The starting design was a nanobody directed against a type 11 methyltransferase from Bacteroidota, possibly a single domain of that protein.

Target sequence: MKTVEIFKTDVRDEKNACKIIKFLLAKYNNVYKINFDLEDEDNILRVEANRTEIKIRDIIQTVVGLGYRCERIK

Starting nanobody sequence: QVQLQESGGGSVQAGGSLKLSCAASGRTPIIFEMGWFRQAPGQDREFVATIDYEGDTDYADSVKGRFTISRDNAKNTGYLQMNSLKPEDTAVYYCAAAVGQRIGRGGEDDYWGQGTQVTVSS

This is the structural model for those sequences.
């Protein structure tokens, strides 16, 4: 069972996106797939999980704690 | 859709060097990790090396000190410098890439090249 959560962010470059990806992968023991679509005007963060809950509020708090805006879409 | 194309394979004598390249093309998302694997005839594909976007590397024990993985993020291209080659290094070398995760986790999102032959003669 795959689930997906999508977030609007203000992350604008690949280097910072990759730092966030690496941090989140480590924080959640590599159980999520974590991408950015920086060509999207909303700088989309996409989190995908298989058979595990996506910790939406925790992800938001983590990304905000790193200095970026982050809000769930839907 | 990421397409991977390897190049740089060939034949060399033992003690020689080769440099492999792996170019990603198409509409390319952020490639978090790139890697090299190899397969000799009649054997399972084995891990050689990985490198993440920030340059953190991992190597199989059999190649440490002889092989160096690198990447150019601006070109979406990975490289494997292979020095002090041995006949045991003879294999088809495959490039791999993972988007949003490390290679080998999640399974179905890893991208693979077609492979390039490396032959090391004594």
């Amino acid at each position: 069972m795959k689930t997906v959560e999508i977030f609007k962010t203000d992350v604008r470059d690949e280097k910072n996106a990759c730092k966030i990806i690496k941090f989140l992968l480590a924080k959640y023991n590599n159980v999520y797939k974590i991408n950015f679509d920086l060509e999207d005007e909303d700088n989309i963060l996409r989190v995908e999980a298989n058979r595990t809950e996506i910790k939406i509020r925790d992800i938001i708090q983590t990304v905000v704690g790193l200095g970026y805006r982050c809000e769930r879409i839907k | 859709q990421v397409q991977l194309q390897e190049s740089g394979g060939g034949s060399v004598q033992a003690g020689g060097s080769l440099k492999l390249s792996c170019a990603a093309s198409g509409r390319t998302p952020i490639i978090f990790e790139m890697g090299w694997f190899r397969q000799a005839p009649g054997q399972d594909r084995e891990f050689v090396a990985t490198i993440d976007y920030e340059g953190d590397t991992d190597y199989a024990d059999s190649v440490k000190g002889r092989f160096t993985i690198s990447r150019d993020n601006a070109k979406n291209t990975g490289y494997l410098q292979m020095n002090s080659l041995k006949p045991e290094d003879t294999a088809v070398y495959y490039c791999a890439a993972a988007v949003g995760q490390r290679i080998g986790r999640g399974g179905e999102d890893d991208y693979w090249g077609q492979g390039t032959q490396v032959t090391v003669s004594s």

Residues are numbered sequentially along each chain, not by an antibody scheme. All structures and effects on binding described here were computed, and are best read as reasonable guesses rather than measurements.

The nanobody sat across a target helix and the neighbouring strand. From CDR1, Ile30 lay against the helix's Glu14, and Phe32 against Ile21, Lys22 and Leu25. From CDR2, Tyr53 hydrogen-bonded to Glu14 and rested on Cys18, while Asp52, Glu54 and Asp56 formed salt bridges with Lys22. In CDR3, the Gly100 backbone hydrogen-bonded to the strand's Ile34 and Asn35, Arg105 leaned on Asn30, Glu108 paired with Lys2 and Asp109 with Lys33, and Arg102 lay near the like-charged Lys22. This design was the first incumbent, against which mutants were judged until one replaced it.

## Mutant 1

Tyrosine 53 to arginine, aspartate 56 to leucine, glycine 100 to aspartate and arginine 102 to lysine were together predicted to lower affinity greatly. No reliable pose emerged. The mutations removed an aromatic ring from the target helix, withdrew an acid from target Lys22 and added a side chain beside the strand, so blame could not be apportioned.

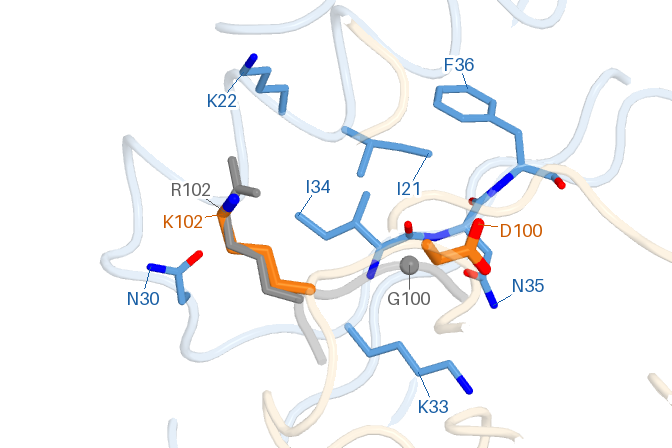
Glycine 100 to aspartate and arginine 102 to lysine, laid onto the incumbent's pose near target Lys22, Ile34 and Asn35, with old side chains gray, new ones orange and target residues blue. In every panel, a dashed line is a polar contact in that particular model; only those that persist from model to model count as bonds in the text.

## Mutant 2

The model indicated that arginine 27 to lysine, phenylalanine 32 to tyrosine, aspartate 52 to tyrosine and tyrosine 53 to phenylalanine severely weakened the interface. The binder could not be placed confidently. Arg27 had only grazed target Asp37; likelier costs were a hydroxyl added near Ile21 and Leu25, and lost partners for Lys22 and Glu14.

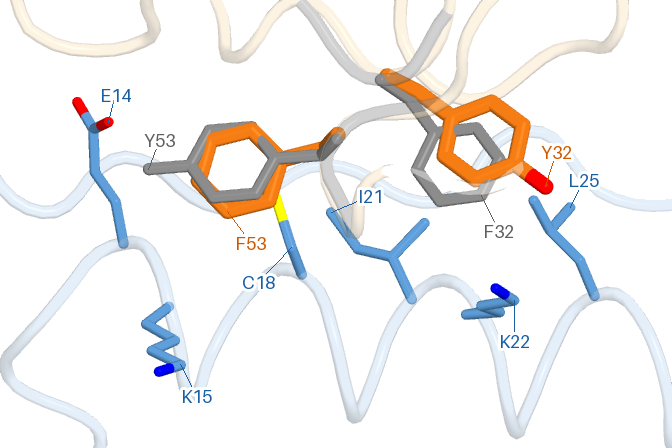
Tyrosine 53 to phenylalanine and phenylalanine 32 to tyrosine, laid onto the incumbent's pose near target Glu14, Cys18, Ile21 and Leu25.

## Mutant 3

With threonine 28 to tyrosine and glutamate 54 to aspartate, the mutant was a weaker predicted binder. The shorter acid still reached target Lys22, and position 28 made no stable contact before or after, leaving the loss unexplained.

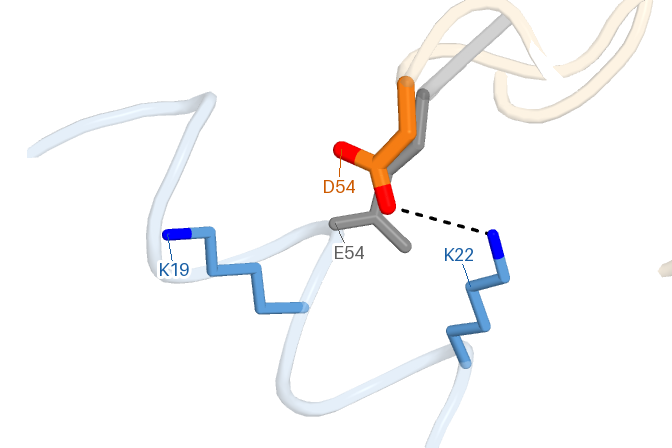
Glutamate 54 to aspartate, beside target Lys19 and Lys22.

## Mutant 4

Aspartate 56 to tyrosine was expected to make the binder far inferior to the incumbent. The salt bridge with target Lys22 disappeared and the ring found no lasting partner, suggesting that this position needed its negative charge.

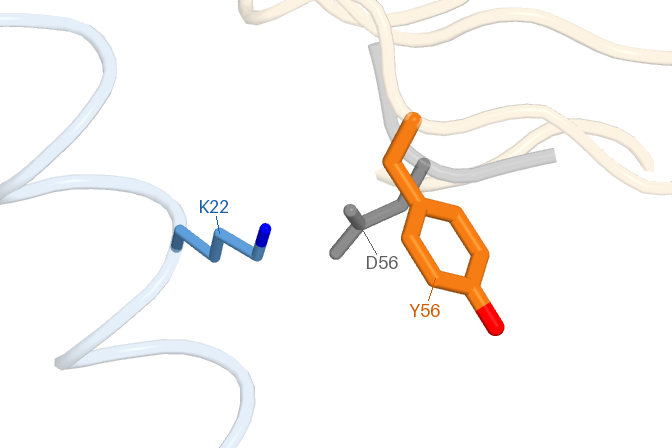
Aspartate 56 to tyrosine, beside target Lys22.

## Mutant 5

Checked in silico, threonine 28 to tyrosine alone looked like a downgrade. Neither residue held a contact with the target, so the cause was unclear, but this mutation might have sufficed to explain mutant 3.

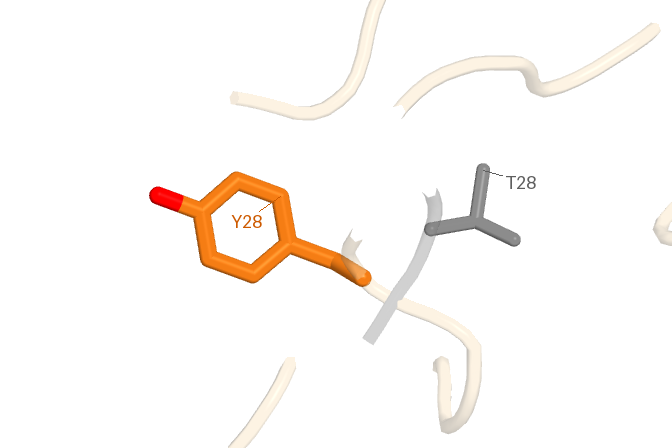
Threonine 28 to tyrosine, with no target residue near enough to draw.

## Mutant 6

According to the model, glutamate 54 to aspartate with glutamine 101 to glycine probably lowered affinity sharply. Position 54 kept its bridge to target Lys22, and position 101 still skimmed Leu25 and Lys33. The binder's Arg105 and Asp110 even gained polar bonds to Lys33, so the contacts did not account for the result.

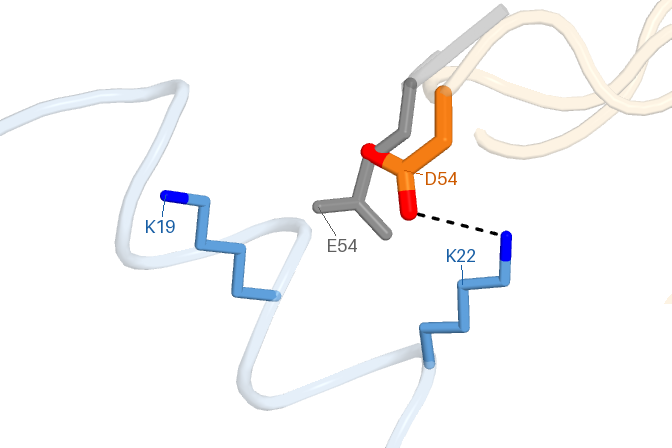
Glutamate 54 to aspartate, with target Lys19 and Lys22.

## Mutant 7

Glycine 100 to phenylalanine greatly weakened the modelled interface, and no dependable pose remained. Glycine had brought its backbone within hydrogen-bonding reach of target Ile34 and Asn35. A side chain plausibly obstructed that approach, as the aspartate in mutant 1 may have done.

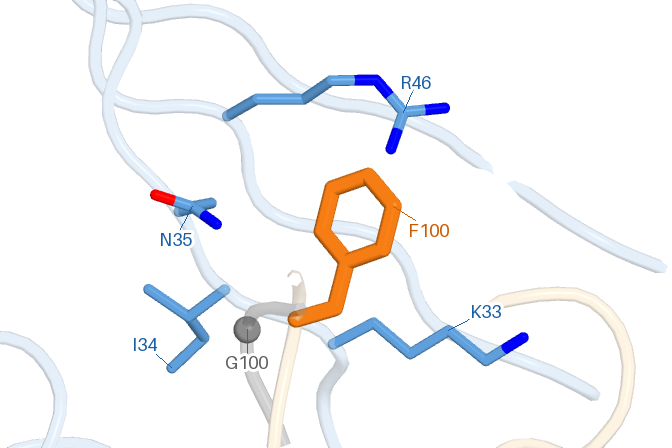
Glycine 100 to phenylalanine, near target Lys33, Ile34, Asn35 and Arg46.

## Mutant 8

Arginine 105 to glutamine gave a weaker computed binder than the incumbent. Both side chains rested on target Asn30, so no lost contact explained the difference.

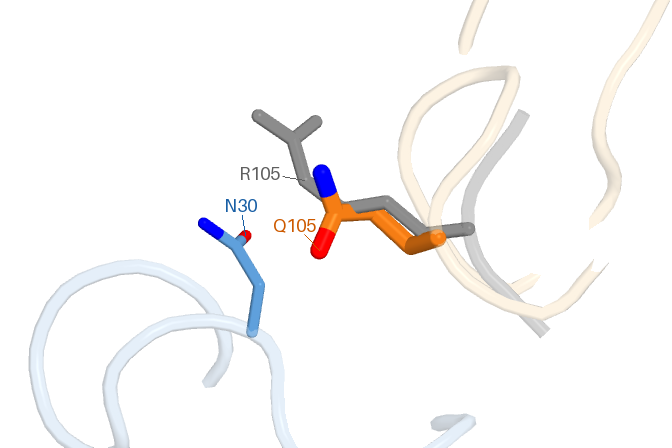
Arginine 105 to glutamine, beside target Asn30.

## Mutant 9

Glutamine 101 to leucine was predicted to leave the binder much inferior, with no trustworthy pose. Glutamine had only brushed target Leu25 and Lys33, so any role it had may have lain in shaping CDR3.

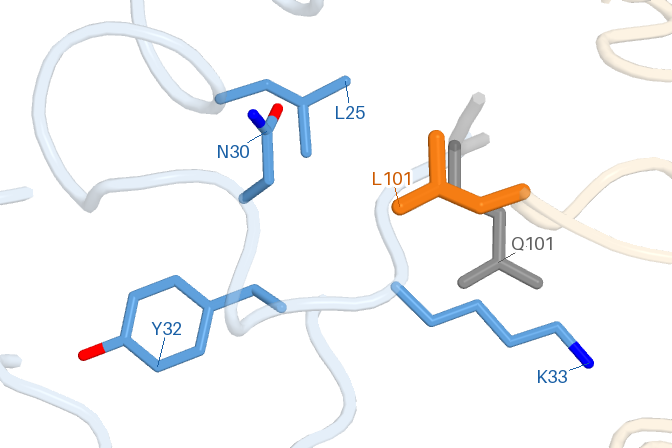
Glutamine 101 to leucine, near target Leu25, Asn30, Tyr32 and Lys33.

## Mutant 10

Assessed computationally, valine 99 to serine with arginine 105 to glutamine looked like an upgrade, and this mutant became the incumbent. Gln105 stayed on target Asn30, while Ser99 lightly touched Lys33 as well as Asn35, which valine had grazed. Since Gln105 alone had been unfavourable, the gain probably depended on serine, whose small polar side chain may have suited this polar stretch.

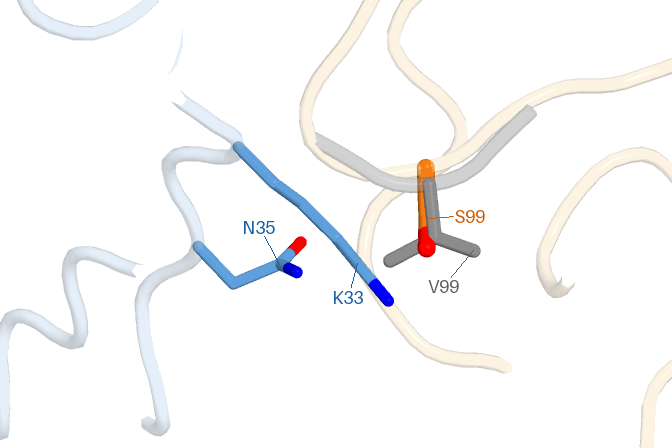
Valine 99 to serine, beside target Lys33 and Asn35.

## Mutant 11

By the model's estimate, arginine 27 to leucine, phenylalanine 32 to tryptophan, aspartate 56 to proline and serine 99 to alanine lowered affinity drastically. The pose became uncertain. Losing the acid at position 56 had already been costly, and tryptophan may have crowded the target helix, but neither effect was isolated here.

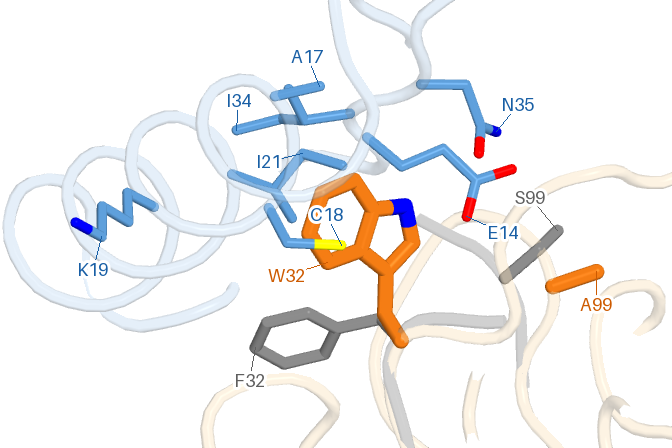
Phenylalanine 32 to tryptophan and serine 99 to alanine, laid onto the incumbent's pose near target Cys18, Ile21, Ile34 and Asn35.

## Mutant 12

Proline 29 to tyrosine strengthened the predicted interface and was carried forward. Proline had made no steady contact, whereas the tyrosine lay against target Asn35 and Phe36, and the binder's Arg27 gained a salt bridge with Glu14. The broad ring apparently covered unused strand surface, and removing proline may also have let CDR1 resettle.

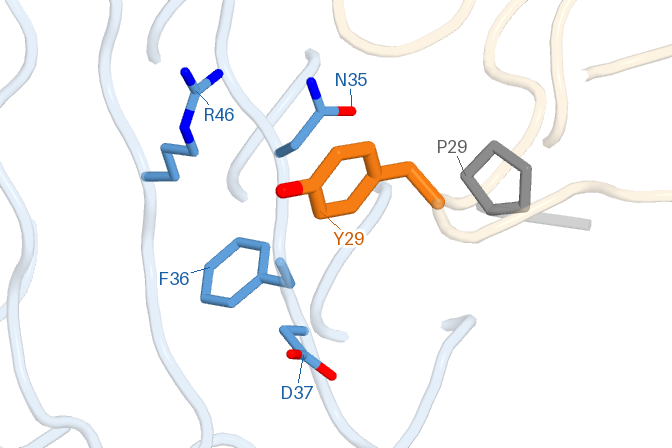
Proline 29 to tyrosine, near target Asn35, Phe36, Asp37 and Arg46.

## Mutant 13

Phenylalanine 32 to leucine with glutamate 108 to alanine produced a far weaker binder in the model. Leucine kept target Ile21 but lost Lys22 and Leu25, seemingly too small to span the patch. Alanine gave up the salt bridge with Lys2 and merely grazed Lys33. Either loss could have contributed.

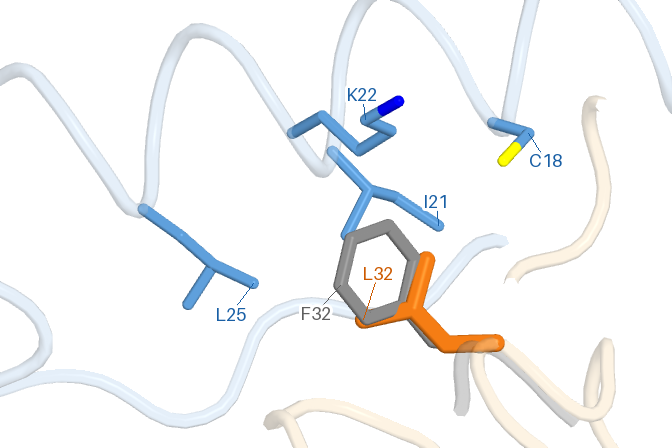
Phenylalanine 32 to leucine, near target Cys18, Ile21, Lys22 and Leu25.

## Mutant 14

Glutamine 101 to glycine alone was expected to make the binder far inferior to the incumbent. Its own contacts remained faint, but others shifted. The binder's Tyr29, Gln105 and Gly106 gained contacts with target Arg46, Asn30 and Lys33 respectively, Arg102 left Lys22, and Asp109 lost its salt bridge with Lys33. A more flexible CDR3 may have rearranged at that bridge's expense.

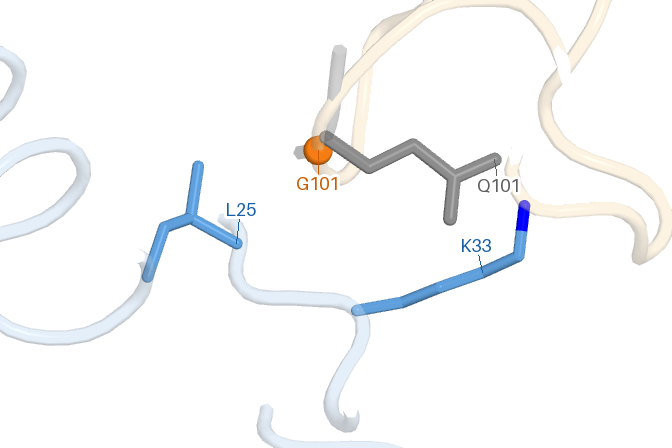
Glutamine 101 to glycine, beside target Leu25 and Lys33.

## Mutant 15

In silico, arginine 27 to leucine, phenylalanine 32 to tyrosine, tyrosine 53 to valine and arginine 102 to glutamine looked like a major downgrade. No convincing pose was found. Any relief of repulsion near target Lys22 was presumably outweighed by removing polar partners of Glu14 and altering the rings that covered the helix.

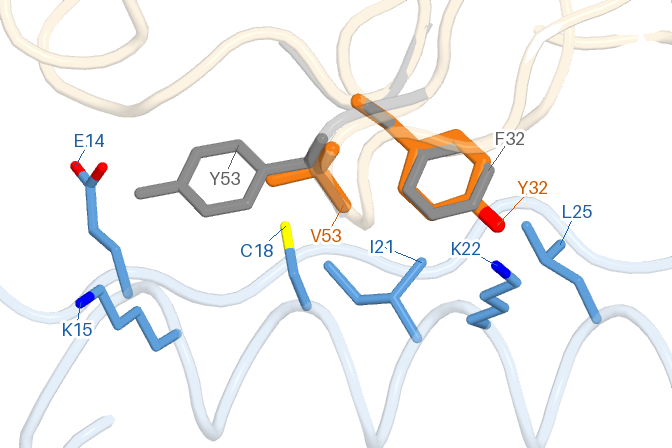
Phenylalanine 32 to tyrosine and tyrosine 53 to valine, laid onto the incumbent's pose near target Glu14, Cys18, Ile21 and Leu25.

## Mutant 16

The model suggested that aspartate 109 to tyrosine lowered affinity substantially. Tyrosine preserved neither the packing nor the salt bridge with target Lys33. CDR1 gained contacts with Asn35, Asp37 and Arg46, but the binder's Gly100 lost its bond to Asn35 and Glu108 its bridge to Lys2. Asp109 thus appeared to anchor CDR3.

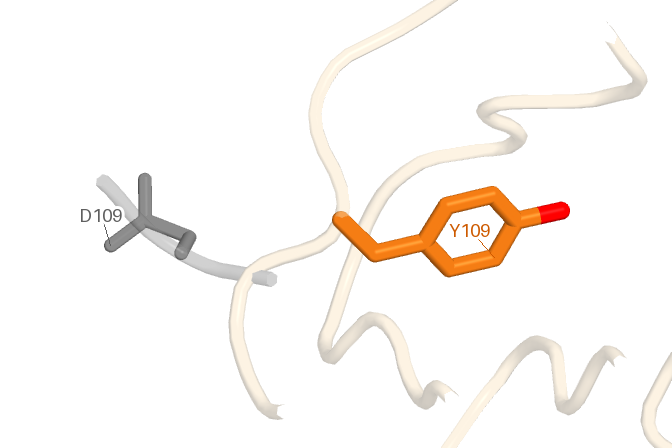
Aspartate 109 to tyrosine, with the old binder laid onto the new pose and no target residue near enough to draw.

## Mutant 17

Glutamate 108 to alanine left the modelled interface about as strong, and the incumbent was kept. The salt bridge with target Lys2 vanished at little apparent cost, which pointed to Leu32 as the main liability in mutant 13.

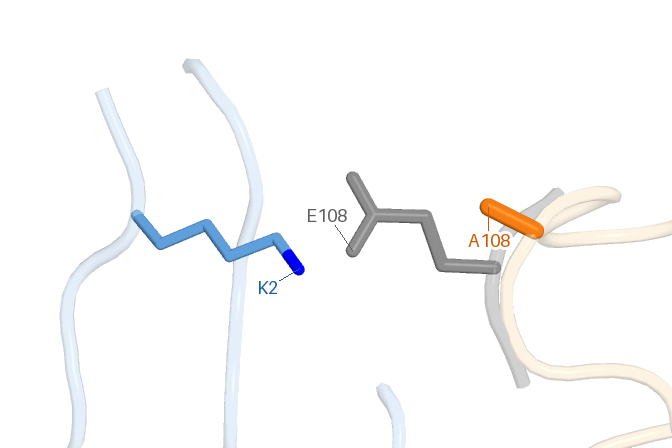
Glutamate 108 to alanine, beside target Lys2.

## Mutant 18

Glutamine 101 to glycine, isoleucine 103 to leucine, glutamine 105 back to arginine and glutamate 108 to alanine together gave a stronger predicted binder, the new incumbent. Arg105 packed against target Asn30, which glutamine had by then only brushed. Gly101 grazed Leu25, Ala108 traded the Lys2 bridge for a light touch on Lys33, and position 103 stayed out of contact. Asp109 kept its bridge, unlike in mutant 14. No single mutation could be credited, and glycine's effect evidently depended on the surrounding loop.

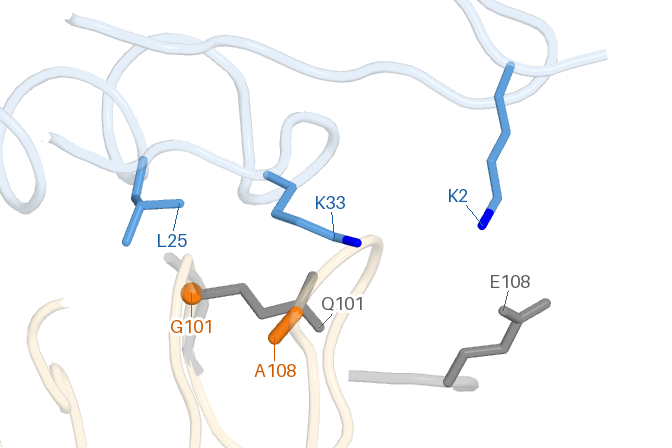
Glutamine 101 to glycine and glutamate 108 to alanine, near target Lys2, Leu25 and Lys33.

## Mutant 19

Phenylalanine 32 to leucine, serine 99 to valine, glycine 104 to arginine and glycine 107 to serine were predicted to make the binder far inferior. Leucine again held only target Ile21, and the binder's Ile30 slipped off Cys18. Arg104 found no partner, and Ser107 lost glycine's faint contacts with Asn30, Val31 and Lys33. New contacts from the Val99 backbone to Asn35 and from Tyr29 to Asp37 did not compensate.

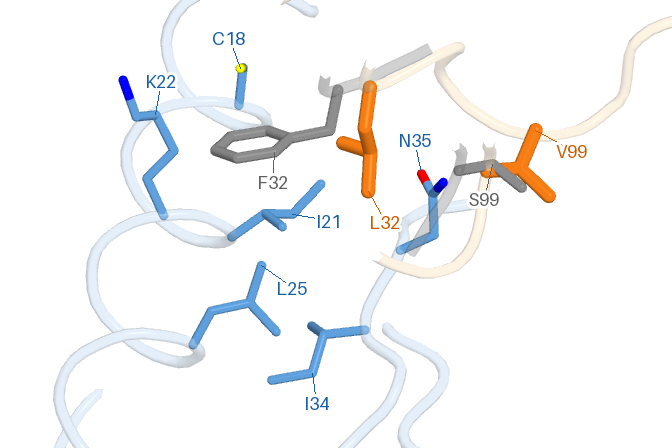
Phenylalanine 32 to leucine and serine 99 to valine, near target Ile21, Lys22, Leu25 and Asn35.

## The final design

Mutant 18 was the best design overall, with a confidently modelled interface and far better predicted binding than the start. It carried Tyr29, Ser99, Gly101, Leu103 and Ala108, with Arg105 restored.

Final sequence: QVQLQESGGGSVQAGGSLKLSCAASGRTYIIFEMGWFRQAPGQDREFVATIDYEGDTDYADSVKGRFTISRDNAKNTGYLQMNSLKPEDTAVYYCAAASGGRLGRGGADDYWGQGTQVTVSS

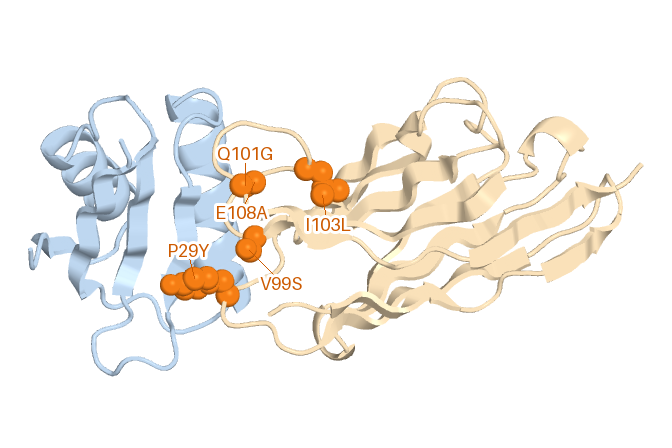
The final complex, with the target pale blue, the binder pale orange and side chains differing from the start as orange spheres.

## What the target wants

On the target helix, the predictions favoured phenylalanine at binder position 32 across Ile21, Lys22 and Leu25, and acids around Lys22, with direct evidence for Asp56. The best design also kept Asp52 and Glu54 there, and Arg27, Ile30 and Tyr53 around Glu14 and Cys18, although none was tested alone.

Along the strand, they favoured glycine at binder position 100 for backbone pairing with Ile34, an acid at 109 for Lys33, tyrosine at 29 against Asn35 and Phe36, and probably serine at 99. The bridge to Lys2 appeared dispensable.

The predictions argued against replacing Phe32, adding bulk at 28 or 100, neutralising Asp56 or Asp109, and changing 101 or 105 without regard to the rest of CDR3.